Biochemist: The target is a DUF1652 domain-containing protein from Pseudomonas: MFLSALELRNIVESSFLPKRCQCTLSPDLSMTVKVYSDVETDHLDLFVTGIDAHRLNGCREINNLIAELRTDLEHNRHSELLHPTSKAH

The starting design is an 85-residue minibinder: SPSRVEYRVLELRIHENTVEIVAVAGGYRFRVRVRLMPSGSLRAVARPLPSPPPSLSEREQNRLMERVAEAIRREVRELVRRLAQ

Modelled complex:
């Protein structure tokens, strides 16, 4: 019943397609998620760290995490639309 | 305590279980939000803010933002520990 680290990373990373997503898991089971822009190479749309991976032991917990990350991504996107990062000083 | 990255806090906002900070490091601005999760863990979310034309590559700016976000999360963890005693 346990997901491997590879399976967990694949689920999280695939949840943000077509945006490129990099999910890394540290030895202490702290997880970091990076979601990159699909229009600006290497621009991060979302950086989240400090996710407790040891609590991600089932589909419900993983789906809840993905929903939270999508909410964070939308929050960042709304802020960027009101205050665009390009050409601003 | 020493940080592996130097940053300055430009703005600080505390709301419910969230600390929001606008930080400057190396001339670049970042918004970092640290949230106290129901589990007791701290989760940090960061994004870049408008900054002067870059002398750093996008990858270098990302690395700087990541280091700053982690440093801020550690500082918030210490604050939470003090308030919980």
């Amino acid at each position: 019943m346990f997901l491997s680290a590879l399976e967990l990373r694949n689920i999280v990373e695939s949840s943000f397609l077509p945006k490129r997503c990099q999910c890394t898991l540290s030895p202490d089971l702290s997880m970091t998620v990076k979601v990159y822009s699909d229009v600006e190479t290497d621009h991060l749309d979302l950086f989240v760290t400090g996710i407790d991976a040891h609590r991600l032991n089932g589909c419900r917990e993983i789906n809840n995490l993905i929903a939270e990350l999508r909410t964070d991504l939308e929050h960042n996107r709304h802020s960027e639309l009101l205050h665009p990062t390009s050409k601003a000083h | 305590s020493p940080s592996r990255v130097e940053y300055r806090v430009l703005e600080l906002r505390i709301h419910e279980n969230t600390v929001e900070i606008v930080a400057v490091a190396g001339g670049y601005r970042f918004r970092v939000r640290v949230r106290l999760m129901p589990s007791g863990s701290l989760r940090a979310v960061a994004r870049p803010l408008p900054s002067p034309p870059p002398s750093l590559s996008e990858r270098e700016q990302n690395r700087l933002m990541e280091r700053v976000a982690e440093a801020i999360r550690r500082e918030v963890r210490e604050l939470v520990r003090r308030l919980a005693q």

Where do they meet?

Structural biologist: The binder's fourth strand runs beside the target strand carrying F47 and T49. Its first helix lies across the neighbouring target surface, including the loop from T41 to L44, while target helices bearing E68, D72 and N76 line the other side. Every structure and binding outcome here is a prediction, with no measured affinities behind it.

Biochemist: What does Q61->R do in the binder's first helix?

Structural biologist: Predicted affinity falls sharply. Q61 has no lasting contact, whereas arginine forms a salt bridge with target D42. But the binder shifts, and its E58 loses hold of target D42 and H43. The new charge pair may come at the expense of the wider fit.

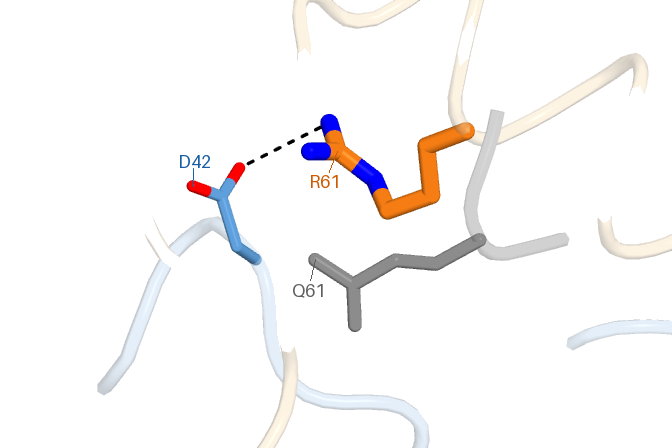
Q61->R near target D42, with the old binder laid onto the new pose, the old side chain gray, the new one orange and target residues blue. Throughout, dashed lines are the polar contacts of just the one model drawn; a bond that most other predictions lack is treated as absent in the text.

Biochemist: And A44->P, in the fourth strand?

Structural biologist: Computed binding goes far down, and the binder cannot be placed reliably. A44 hydrogen-bonds to target T49, backbone to backbone. Proline lacks an amide hydrogen and restricts the backbone, so it probably disrupts this strand pairing.

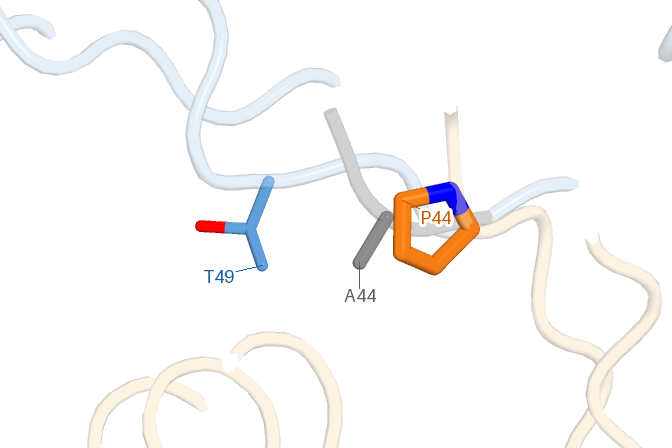
A44->P with target T49.

Biochemist: How about A46->R, further along that strand?

Structural biologist: The modelled interface deteriorates severely, leaving no trustworthy arrangement. A46 pairs its backbone with target F47. Arginine could make the same bond, so I suspect its bulk or charge is hard to accommodate here.

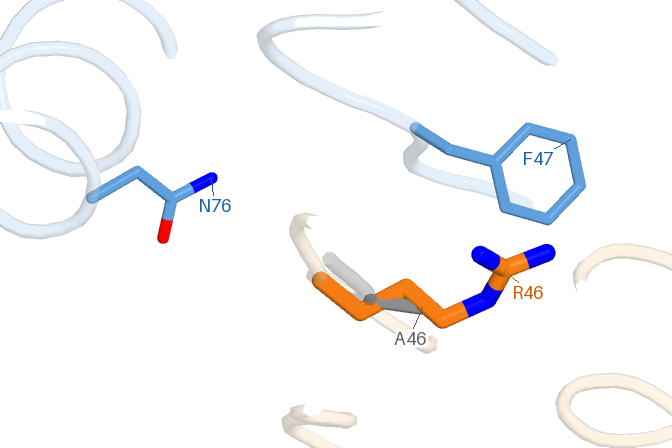
A46->R with target F47 and N76.

Biochemist: What happens with E66->Y in the helix?

Structural biologist: Predicted affinity holds about level. Glutamate forms a salt bridge with target K34 and rests against F47; tyrosine keeps only the F47 contact. Binder R35 gains a bridge to target D72 and binder M65 reaches F47, which may compensate. The starting design remains the best so far.

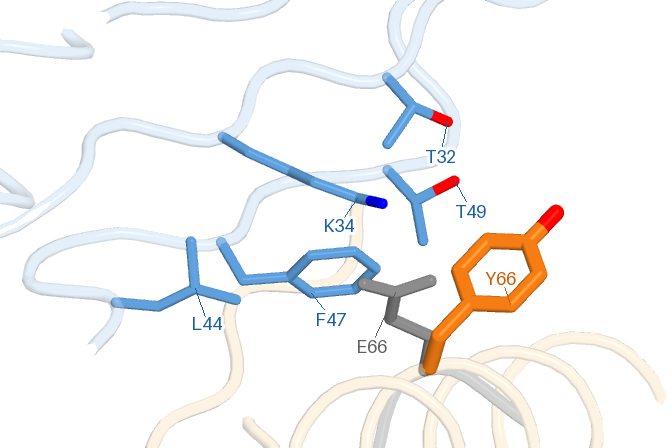
E66->Y with target T32, K34, L44, F47 and T49.

Biochemist: R63->E reverses a charge on the same helix. How does it fare?

Structural biologist: Computed binding goes up. Neither residue holds a contact with the target, and elsewhere binder R59 merely stops resting against target D42, so the contacts don't explain the gain. This mutant becomes the best design so far, and subsequent replacements build on it.

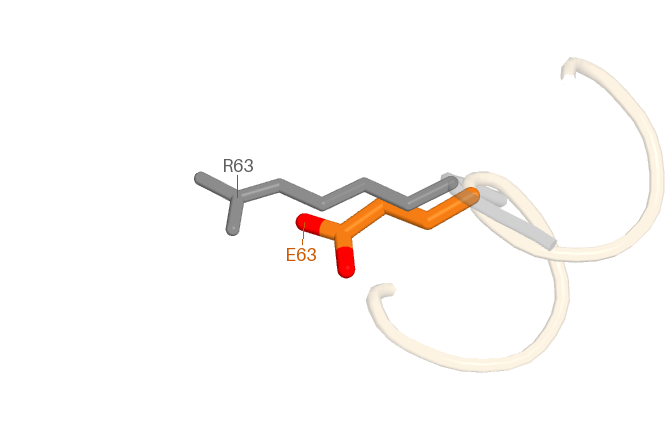
R63->E, with no target residue near enough to draw.

Biochemist: What about V45->P in the fourth strand?

Structural biologist: Predicted affinity falls steeply, and the binder's position becomes uncertain. Valine lies against target V48 and D72, between the two binder residues that make backbone pairs. Its branched side chain suits a strand, whereas proline probably distorts this stretch.

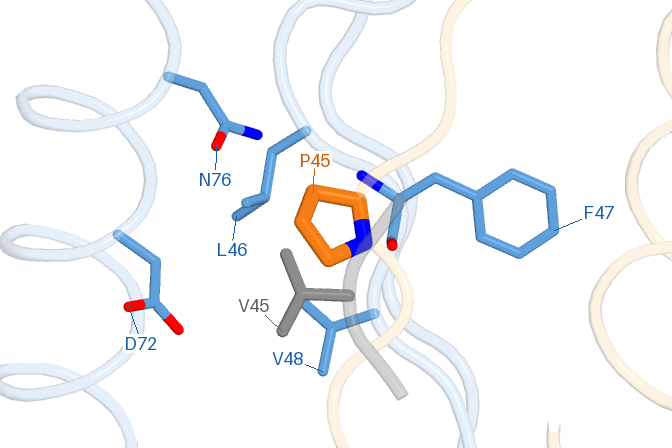
V45->P with target L46, F47, V48, D72 and N76.

Biochemist: And E58->A, near the start of the helix?

Structural biologist: The modelled interface improves. Alanine sits against target D42 and H43, as glutamate does, but without putting a negative charge beside the aspartate, which plausibly relieves repulsion. Binder R33 and R35 also gain salt bridges to target E68, and binder V45 reaches target L46, though binder E66 loses its packing against target K34. We carry A58 forward alongside E63.

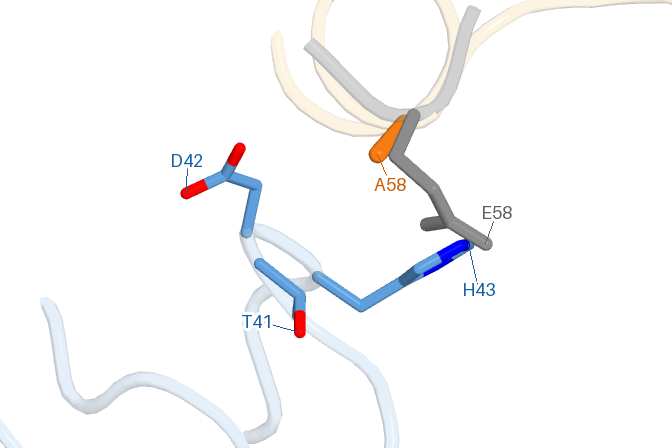
E58->A with target T41, D42 and H43.

Biochemist: What does S57->T do in the preceding loop?

Structural biologist: Computed binding is essentially unchanged. Neither small hydroxyl side chain engages the target steadily. The bridge from binder R33 to target E68 disappears at no evident cost, and we keep serine.

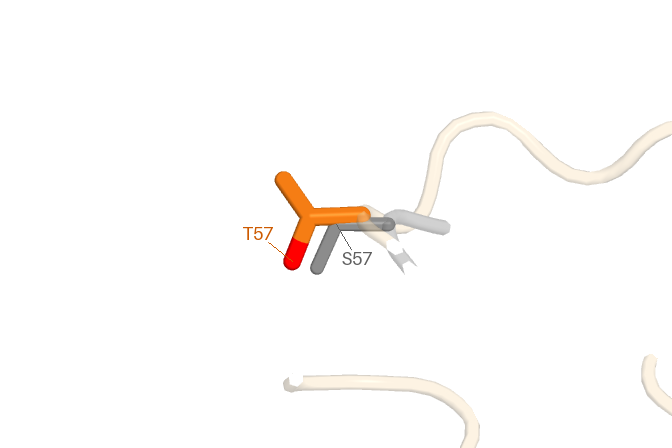
S57->T, with no target residue within drawing range.

Biochemist: How does R73->S fare, further down the helix?

Structural biologist: Predicted affinity falls. Arginine only grazes target T49 and G50, and serine makes no lasting contact. Binder E70 also loses its hydrogen bond and packing with T49. The long arginine may therefore support its neighbour's interaction, contributing more than its own light contact suggests.

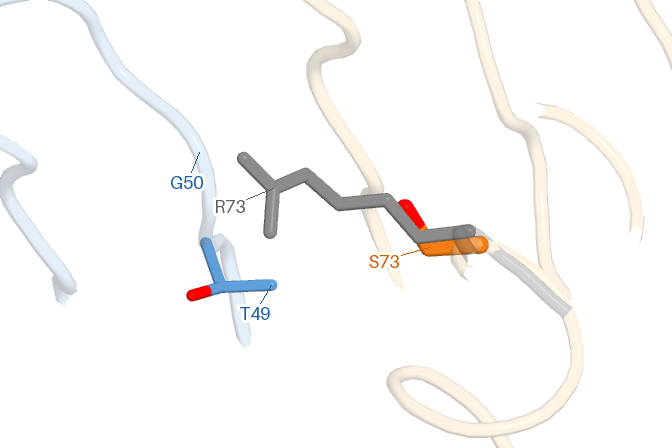
R73->S with target T49 and G50.

Biochemist: And R35->T, in the third strand?

Structural biologist: The modelled interface stays about as good. Arginine's salt bridge to target E68 goes, and the shorter threonine puts nothing in its place. That bridge seems dispensable, perhaps because water competes for these charges. R35 stays in the best design so far.

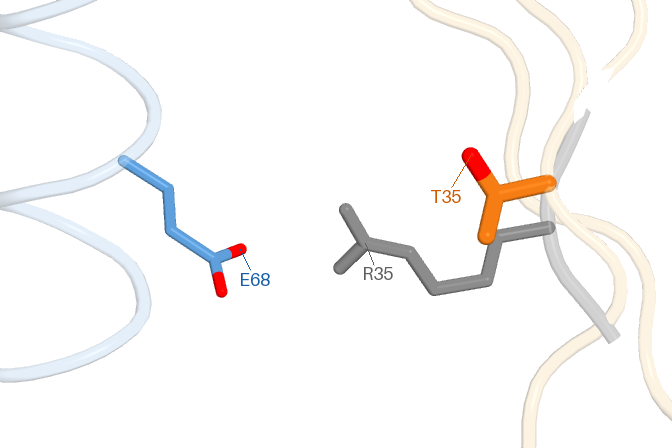
R35->T with target E68.

Biochemist: What about P50->D, in the loop after the fourth strand?

Structural biologist: There is little change in predicted affinity. Proline just brushes target H83, and aspartate finds no regular partner. Binder P52 picks up target E40 and H43, while binder R33 loses its bridge to target E68. The position appears tolerant, and we retain proline.

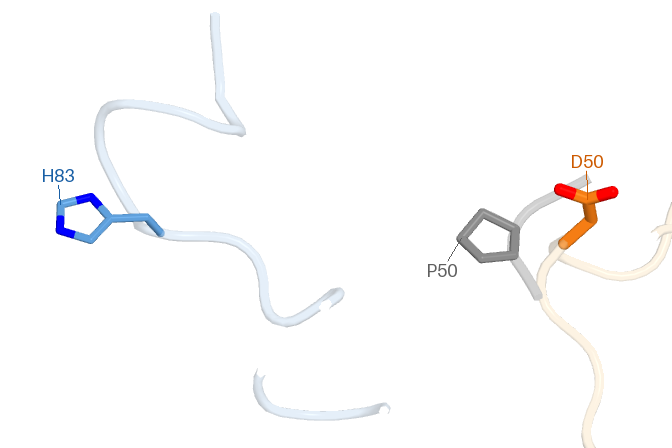
P50->D with target H83.

Biochemist: What comes of L42->H in the fourth strand?

Structural biologist: Computed binding goes down drastically, with no dependable placement of the binder. Leucine has only glancing contact with target T49 and G50, too little to explain this. Possibly its hydrophobic side chain supports the binder's own fold in a way the more polar histidine cannot.

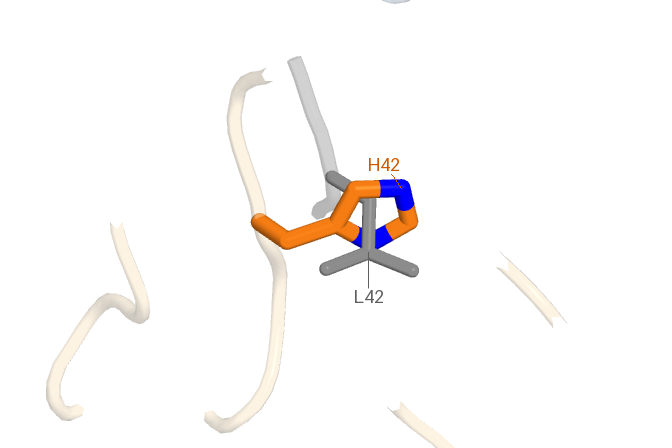
L42->H, with the mutant laid onto the earlier design's pose and no target residue close enough to draw.

Biochemist: And R47->Q, toward the other end of that strand?

Structural biologist: Predicted affinity rises. Arginine leans on target H75, whereas glutamine nestles against target L46, D72 and N76 and hydrogen-bonds to the D72 backbone. The shorter, neutral amide seems a closer fit between the target's strand and helix. Binder P50 also meets target E80, although some contacts lapse, including binder V45 with target L46. Q47 joins A58 and E63 in the best design so far.

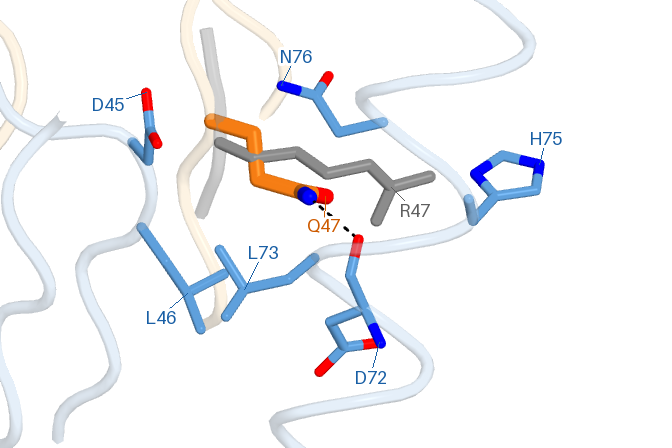
R47->Q with target D45, L46, D72, L73, H75 and N76.

Biochemist: What does A46->F do on that background?

Structural biologist: The modelled interface deteriorates. Like alanine, phenylalanine pairs with and lies against target F47, and it adds a backbone hydrogen bond to target N76. Binder R33 gains target H75 and N76 too. However, binder Q47 loses its contact with target L46 and its bond to the D72 backbone, and binder R35 loses target E68. The ring's bulk probably disturbs the neighbouring fit.

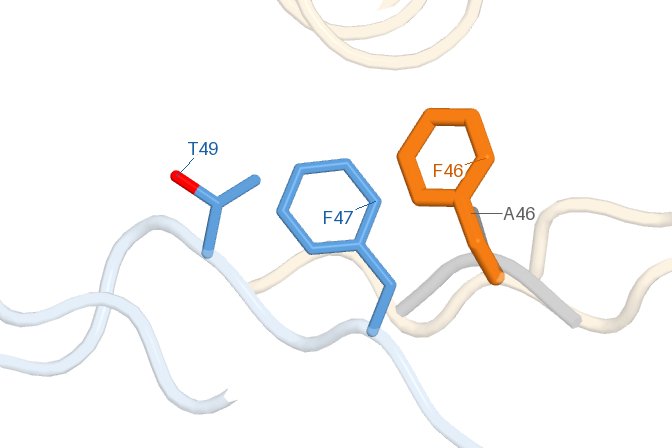
A46->F with target F47 and T49.

Biochemist: How about E66->Q in the helix?

Structural biologist: Computed binding hardly moves. The salt bridge to target K34 becomes a hydrogen bond, and the side chain still lies against target L44 and F47. Together with the tyrosine mutant, this suggests that a negative charge is optional here. We keep glutamate.

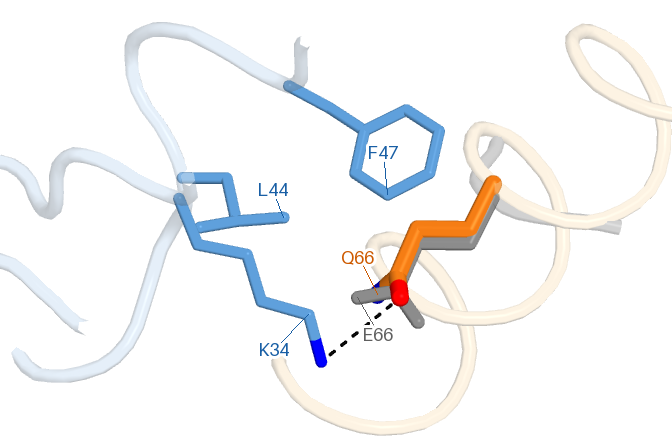
E66->Q with target K34, L44 and F47.

Biochemist: And A46->I, in the fourth strand?

Structural biologist: Predicted affinity falls. Isoleucine preserves alanine's backbone pairing and packing with target F47, but the binder shifts. Its Q47 and R35 lose the same contacts as in the phenylalanine mutant, while its R33 again reaches target H75 and N76. Charged, aromatic and branched replacements all do worse than alanine, so limited room is the likeliest explanation.

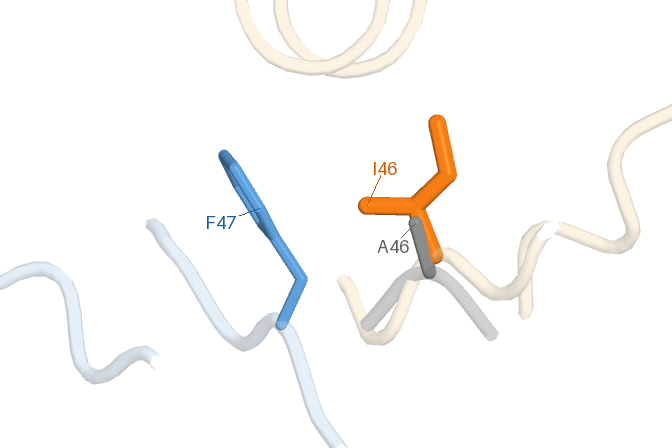
A46->I with target F47.

Biochemist: What happens with N62->Q in the helix?

Structural biologist: The modelled interface neither improves nor deteriorates appreciably. Asparagine hydrogen-bonds to the backbone of target D42 and L44. The longer glutamine instead bonds to and rests against target Y36, still touching L44, although binder E66 loses its own contact with L44. One polar attachment apparently substitutes for another, and asparagine stays.

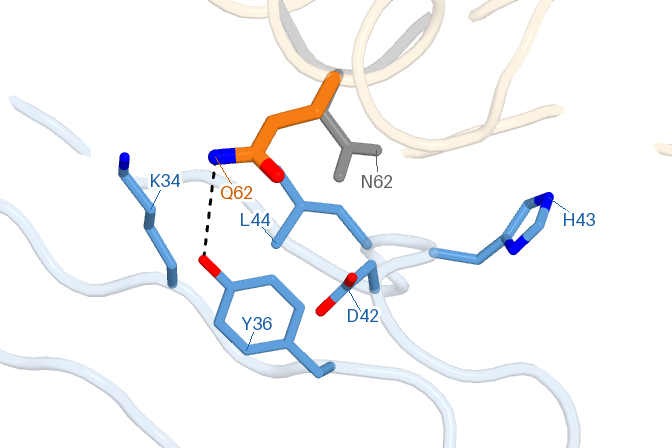
N62->Q with target K34, Y36, D42, H43 and L44.

Biochemist: Which design comes out best overall?

Structural biologist: The one carrying R47->Q + E58->A + R63->E. Its predicted affinity is far above that of the start, and its interface is modelled with confidence.

Its sequence is: SPSRVEYRVLELRIHENTVEIVAVAGGYRFRVRVRLMPSGSLRAVAQPLPSPPPSLSAREQNELMERVAEAIRREVRELVRRLAQ

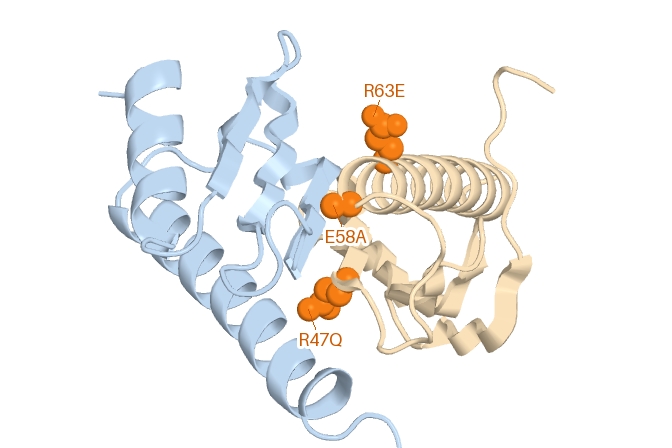
The whole final complex, with the target pale blue, the binder pale orange and side chains that differ from the start as orange spheres.

Biochemist: So what does this target want from a binder?

Structural biologist: The predictions favor an undisturbed strand pairing, with binder A44 and A46 bonded to the backbone of target T49 and F47. Keep position 46 small, valine at 45 against target V48, and leucine at 42. At binder position 47, glutamine suits the space by target L46, D72 and N76 better than arginine.

On the binder's helix, they favor small, uncharged alanine at 58 beside target D42, an amide at 62 and a side chain at 66 that reaches target F47. M65 and A69 supply nonpolar contact with target L44 and F47, though neither is varied here. Keep R73, which seems to help E70 engage target T49, and glutamate at 63, whose benefit remains unexplained.

Avoid proline at binder positions 44 and 45, bulk at 46, histidine at 42 and arginine at 61. Salt bridges alone are a poor guide: those from binder R35 and E66 can go with little predicted cost, while the new one from R61 comes with a shifted binder and much weaker computed binding.